User: The target is an ArnR1-like winged helix-turn-helix domain-containing protein from the TACK group.

Target sequence: MKYRSRTDITAQILEAANGGVTKTKIMYKAFLSYAQLKEYLTVLVENKLLEYIEGEQIYKTTDKGNRFLKIYNQIGEYVAPDLEK

Starting nanobody: QVQLVESGGGLVQPGGSLRLSCAASGSLFSMDSMGWYRQAPGKQRELVAHIVPGGSTGYADSVKGRFTISRDNAKNTVYLQMNSLKPEDTAVYYCNEVLYDDNGNPVLDTSIFDSWGQGTQVTVSS

In silico complex, binder last:
């Protein structure tokens, strides 16, 4: 599979930005185009999953963002191949 | 949904001065580091000056001491004051965001950007 769902991309961004990182690092660690970077950062900051720290020019995953990651990982367990037996 | 509009170019004699302006719209500008790029015919687009939101600047060696980048965050505008102009400065000048690597150096590969303004032509000739 060469593509990811929007939820998959969101999770990768939030994992990359845990602890605070530049948007350049987010772009490379989450394998984003520049267009995807700008779109997702806007949405994630607006929804408060990610915060921008202006003085340091970094993005950091919020507590809400980490709660999203916990739910995301739990959903992944439900779709594991052995769940349908 | 970022729009970039460059202006202030023109024809000038060697030793002359010009001041370029870049008006930006959308969220790109207010939190982003910005730079001036130039492209001469048959050459790649190159970064000549950059400025972070807090005001720290950097310059290409070929323009140090002659060019000054500044920004007005209230107007979402970036400026390039160009003094002591040389024929080698002849190019179309563009503004855009600047991204930085882990060492704090600007990423020079401009192919990562999918949107550019029309640029403003600077021509330096006697």
């Amino acid at each position: 599979m060469k593509y990811r769902s929007r939820t998959d991309i969101t999770a990768q961004i939030l994992e990359a930005a845990n602890g605070g990182v530049t948007k350049t690092k987010i772009m490379y660690k989450a394998f984003l185009s520049y267009a995807q970077l700008k779109e997702y950062l806007t949405v994630l900051v607006e929804n408060k999953l990610l915060e921008y720290i202006e003085g340091e020019q970094i993005y950091k995953t919020t507590d809400k963002g980490n709660r999203f990651l916990k739910i995301y990982n739990q959903i992944g367990e439900y779709v594991a191949p052995d769940l349908e037996k | 949904q970022v729009q970039l509009v460059e202006s202030g170019g023109g024809l000038v004699q060697p030793g002359g001065s010009l001041r370029l302006s870049c008006a930006a719209s959308g969220s790109l500008f207010s939190m982003d580091s910005m730079g001036w790029y130039r492209q001469a015919p048959g050459k790649q687009r190159e970064l000549v000056a950059h400025i972070v939101p807090g005001g720290s600047t950097g310059y290409a060696d070929s323009v140090k001491g002659r060019f000054t980048i500044s920004r007005d965050n209230a107007k979402n505008t970036v400026y390039l004051q160009m003094n002591s102009l040389k024929p080698e400065d002849t190019a179309v000048y563009y503004c855009n965001e600047v991204l930085y690597d882990d060492n704090g150096n600007p990423v020079l590969d401009t192919s990562i950007f999918d949107s550019w303004g029309q640029g403003t032509q600077v021509t330096v000739s006697s």

Advisor: Every structure and binding outcome here comes from computation, not from measurement.

User: Numbering each chain sequentially, what happens with nanobody mutations L28F and D32L in CDR1, plus D102R in CDR3?

Advisor: The starting design, our first template, cannot be placed reliably on the target, so the old residues have no known partners. Together, the mutations weaken the modelled interaction. The variant's placement is also uncertain, leaving the cause open.

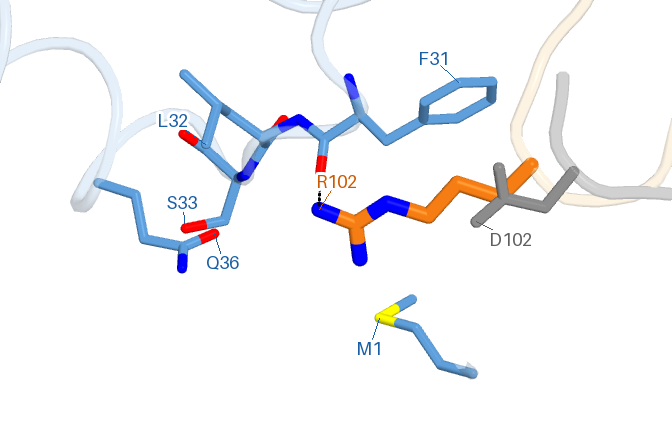
D102R near target F31, L32 and Q36, with the old binder laid onto the new pose, the old side chain gray, the new orange and target residues blue. Dashes in these pictures mark polar contacts in a single prediction; the description keeps to bonds found in a majority of the models.

User: What about L99D, in CDR3?

Advisor: With L99's partners still unknown, the modelled interaction gets weaker. No dependable structure explains it, though a charge may be a poor substitute for a hydrophobic side chain here.

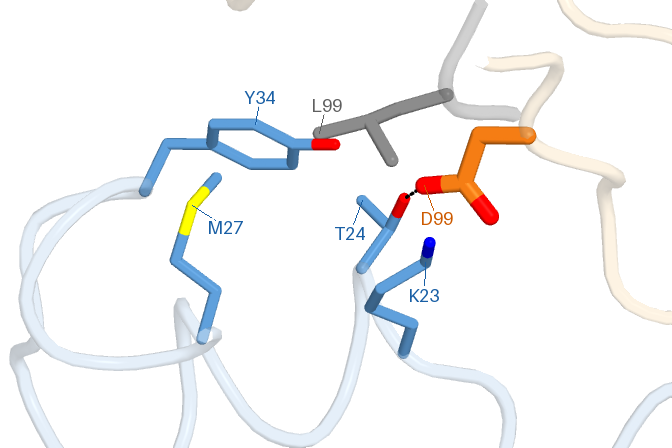
L99D with target K23, T24, M27 and Y34.

User: And I112A, further along that loop?

Advisor: I112 has no established contacts either. Trimming it weakens the predicted interaction, and the complex remains too uncertain to say why.

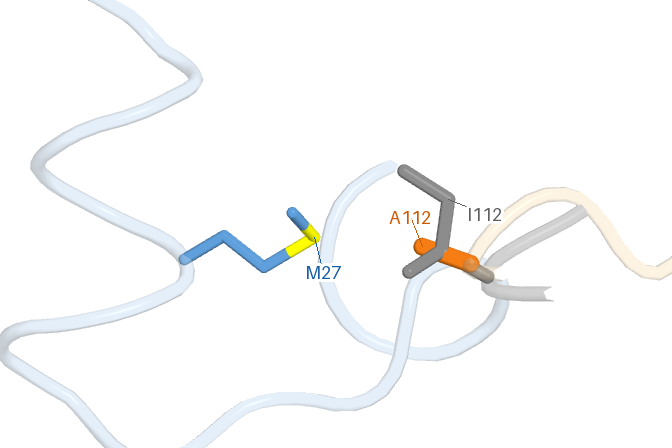
I112A with target M27.

User: Does L99F, which keeps that position hydrophobic, behave differently from L99D?

Advisor: It also gives a weaker modelled interaction, again without a reliable placement. Hydrophobicity alone seems insufficient, so leucine's size or shape may matter.

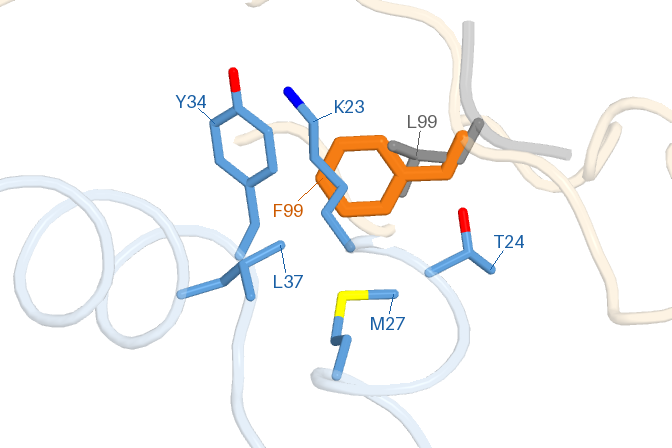
L99F with target K23, T24, M27, Y34 and L37.

User: What does V52R do in CDR2, where the valine has no known partner?

Advisor: The modelled interaction gets stronger, and a credible complex emerges. R52 hydrogen-bonds to Q57 on a target strand, probably because arginine offers reach and hydrogen-bond donors that valine lacks. This variant becomes the template.

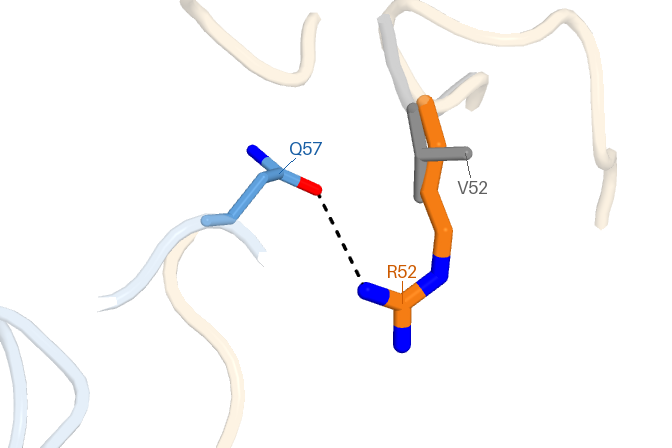
V52R with target Q57.

User: Its neighbour P53 rests against target Q57. How does P53L fare?

Advisor: The predicted interaction is essentially unchanged. L53 only grazes target E54 and Q57, and the nanobody shifts. Its D32 gains a hydrogen bond to target Y52, while its M31 loses both a backbone hydrogen bond and packing there. These changes may cancel, and the template keeps proline.

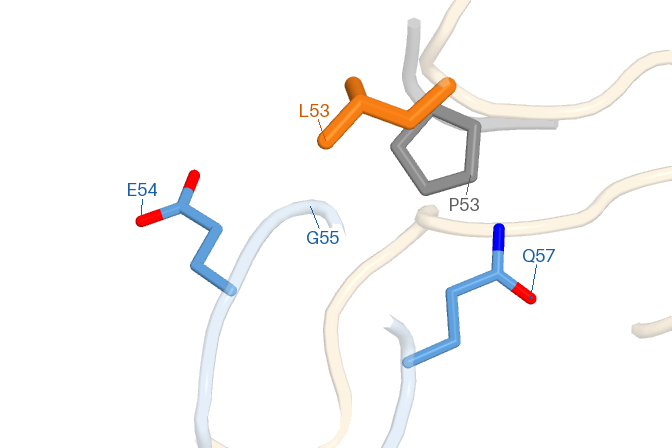
P53L with target E54, G55 and Q57.

User: Suppose we combine S33R, R52S and V107E. S33 and R52 both hydrogen-bond to target Q57, while V107 brushes target T24 and Y28.

Advisor: The modelled interaction weakens, and the placement becomes unreliable. Replacing two of Q57's partners is a plausible cause, but the new charge at 107 could contribute.

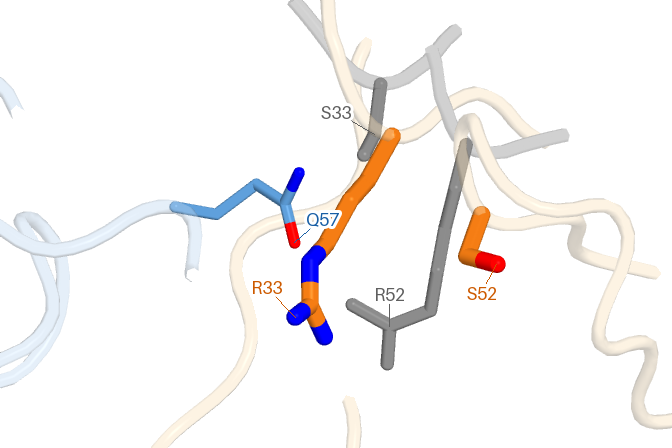
S33R and R52S with target Q57.

User: In CDR3, E97 forms a salt bridge with target K23, and both hydrogen-bonds to and lies against target Y34. What comes of E97I?

Advisor: A far weaker modelled interaction, with no trustworthy complex. Isoleucine can form neither the salt bridge nor the side-chain hydrogen bond, which suggests that the carboxylate anchors the nanobody here.

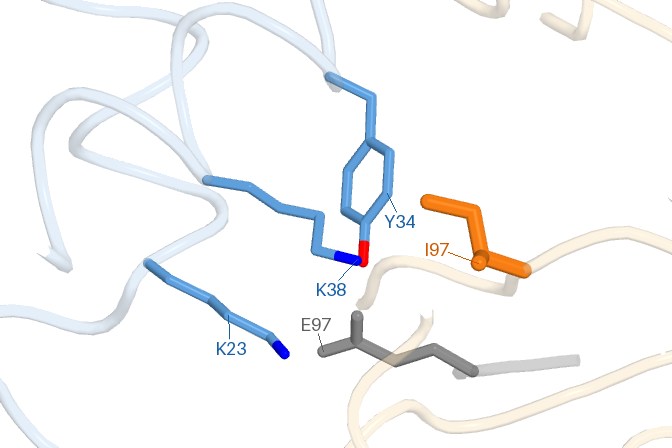
E97I with target K23, Y34 and K38.

User: In this template, L99 nestles against target K23, M27 and Y34. How about L99Y?

Advisor: The predicted interaction becomes much weaker, and the binding arrangement is no longer clear. Given the earlier results with aspartate and phenylalanine, this patch probably suits a nonpolar side chain smaller than an aromatic ring.

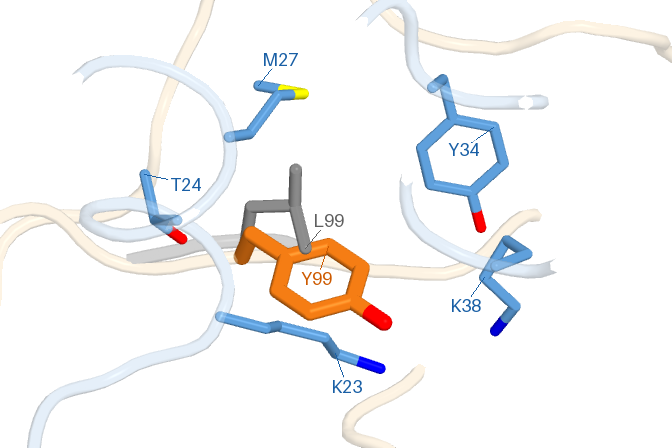
L99Y laid onto the template's pose, with target K23, T24, M27, Y34 and K38.

User: Take L99I, Y100F and D102S together. L99 sits on that same patch, Y100's backbone hydrogen-bonds to target T24, and D102 forms a salt bridge with target K25.

Advisor: This weakens the modelled interaction greatly and leaves no dependable placement. Isoleucine branches closer to the backbone than leucine, phenylalanine lacks tyrosine's hydroxyl, and serine removes a charge. Their effects cannot be separated.

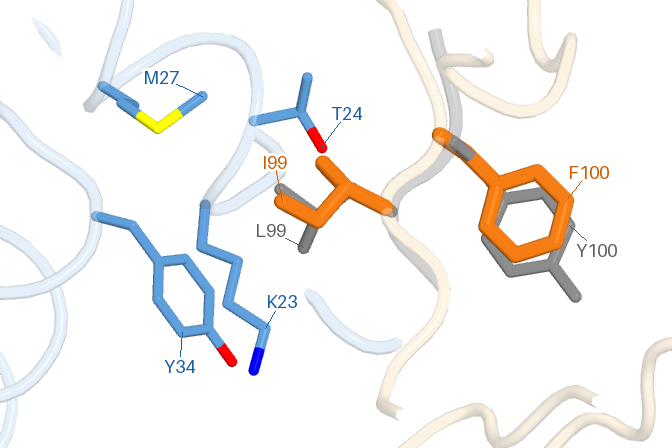
L99I and Y100F laid onto the template's pose, with target K23, T24, M27 and Y34.

User: What if L99Y comes with D32N and P53F? Besides L99's contacts, D32 makes a salt bridge with target K23, and P53 touches target Q57.

Advisor: The modelled interaction is far weaker, and the new contacts cannot be trusted. L99Y alone already causes a large drop, so this says little about the other two.

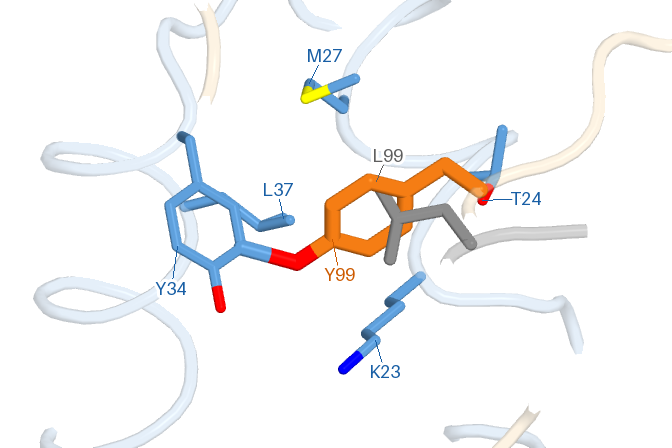
L99Y with target K23, T24, M27, Y34 and L37.

User: Consider M31I, D102E and V107I. M31 lies against target Y52 and E54, with a backbone hydrogen bond to Y52. D102 pairs with target K25, and V107 skims target T24 and Y28.

Advisor: The modelled interaction strengthens, making this the template. I31 has no consistent partner and E102 only grazes K25, but I107 now rests against Y28. Its extra carbon may reach that aromatic surface better, though no single mutation can be credited, and the lost contacts leave the gain partly unexplained.

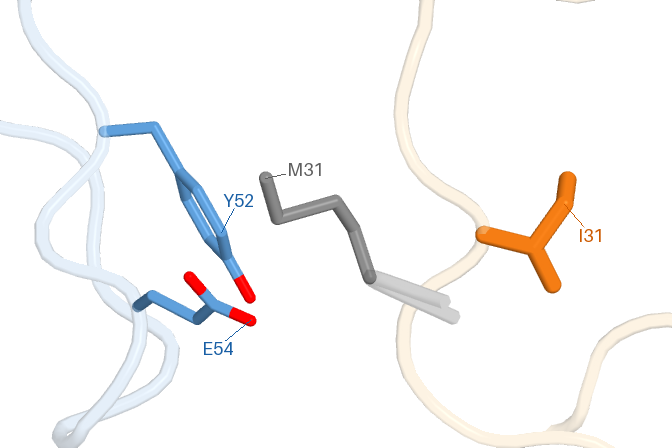
M31I with target Y52 and E54.

User: How do L99I, Y100H and I107G fare? The old residues supply the packing at target K23, M27 and Y34, the backbone bond to T24, and the contact with Y28, respectively.

Advisor: They make the predicted interaction much weaker, with no reliable placement. Altered packing or a more flexible CDR3 could be responsible. Both variants containing L99I fall sharply, but neither isolates it.

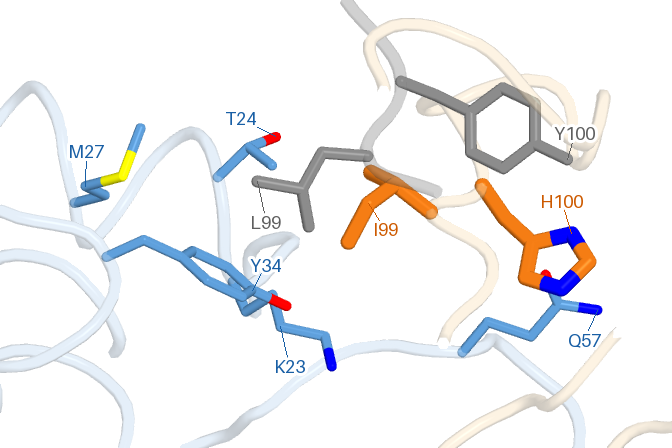
L99I and Y100H with target K23, T24, M27, Y34 and Q57.

User: And I107R alone, replacing the isoleucine against target Y28?

Advisor: Here the modelled interaction weakens sharply, and the complex becomes uncertain. Arginine probably loses the compact hydrophobic contact, and its charge may be unwelcome near the target's lysines.

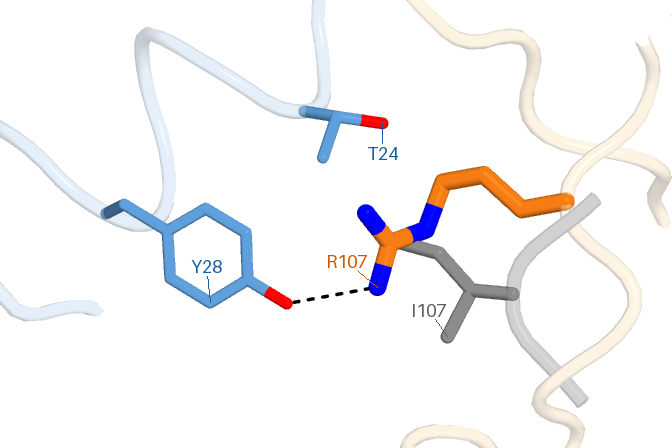
I107R with target T24 and Y28.

User: What about R52K, N105G and F113L? R52 hydrogen-bonds to target Q57, N105 has no regular partner, and F113, in CDR3, leans on target Y34.

Advisor: The modelled interaction holds about level, so the template stays. K52 only brushes Q57, and G105 remains unengaged. L113 keeps the Y34 contact, joined by the nanobody's D114. Gains and losses may be offsetting each other.

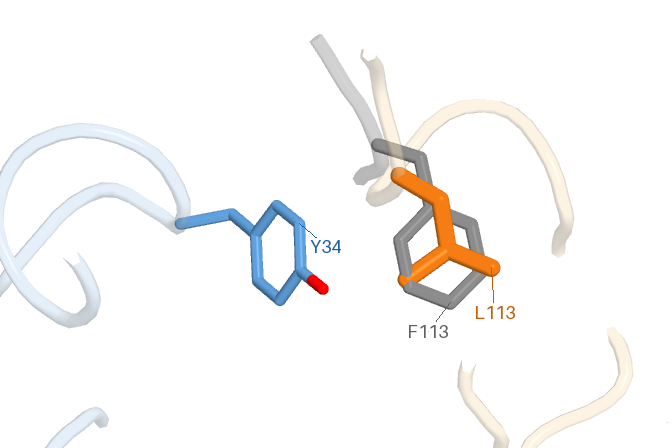
F113L with target Y34.

User: What does F113L do by itself, where the phenylalanine meets target Y34?

Advisor: The modelled interaction gets far stronger, and this becomes the template. L113 still touches Y34, while CDR1 gains contacts: F29 meets target V45, and S30 rests on target L41 and makes a backbone hydrogen bond to target K23. The nanobody's E97 loses its packing against K23 but keeps the salt bridge. The smaller leucine may let the nanobody seat more snugly.

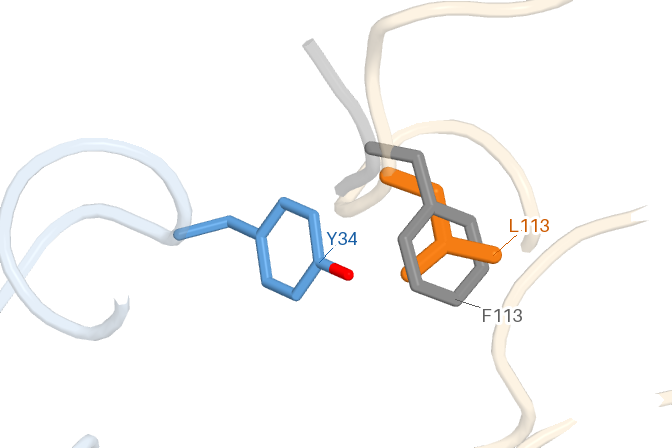
F113L with target Y34.

User: R52 now both hydrogen-bonds to target Q57 and lies against it. What happens with R52K?

Advisor: The predicted interaction gets weaker, so arginine stays. K52 makes only glancing contact with Q57. Positive charge alone seems insufficient, and arginine's broad, flat guanidinium group probably suits the glutamine better. This may partly explain why F113L brings no net gain alongside R52K and N105G.

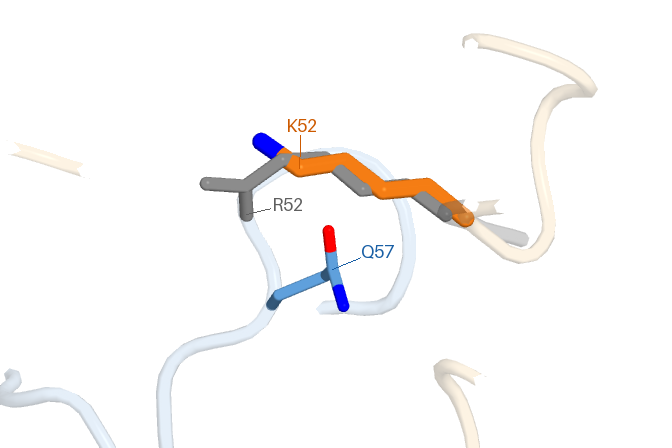
R52K with target Q57.

User: Which design comes out best overall?

Advisor: The one carrying M31I, V52R, D102E, V107I and F113L. Its modelled interaction is far stronger than the starting design's, although confidence in the interface is only moderate.

Final nanobody: QVQLVESGGGLVQPGGSLRLSCAASGSLFSIDSMGWYRQAPGKQRELVAHIRPGGSTGYADSVKGRFTISRDNAKNTVYLQMNSLKPEDTAVYYCNEVLYDENGNPILDTSILDSWGQGTQVTVSS

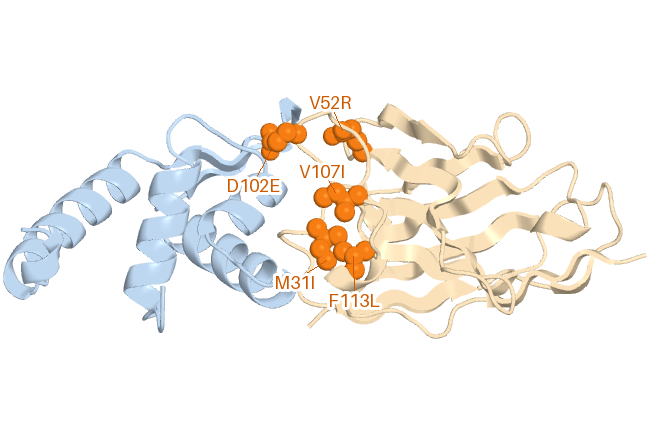
The whole final complex, with the target pale blue, the nanobody pale orange and side chains that differ from the start as orange spheres.

User: What does this target want from a binder?

Advisor: The predictions favor polar anchors around a closely fitting hydrophobic patch. Target K23 takes salt bridges from the nanobody's D32 and E97, with E97 also hydrogen-bonding to target Y34. On the strands, target Q57 takes hydrogen bonds from D32, S33 and R52 and touches P53, while target Y52 bonds to D32. Single mutations support glutamate at nanobody position 97 and arginine at 52.

Leucine is favored at 99, against target K23, M27 and Y34, and at 113, against Y34. Isoleucine is preferred to arginine at 107, although its contact with target Y28 is not evident in the final model.

Other contacts are modelled but not tested individually. The nanobody's F29, S30 and I31 line the target helix bearing K38, L41, T42 and V45, D114 forms a salt bridge with K38, and Y100's backbone bonds to target T24.

The predictions argue against an aromatic ring or aspartate at 99, phenylalanine at 113, valine or lysine at 52, arginine at 107, and trading the acid at 97 for a hydrophobic side chain.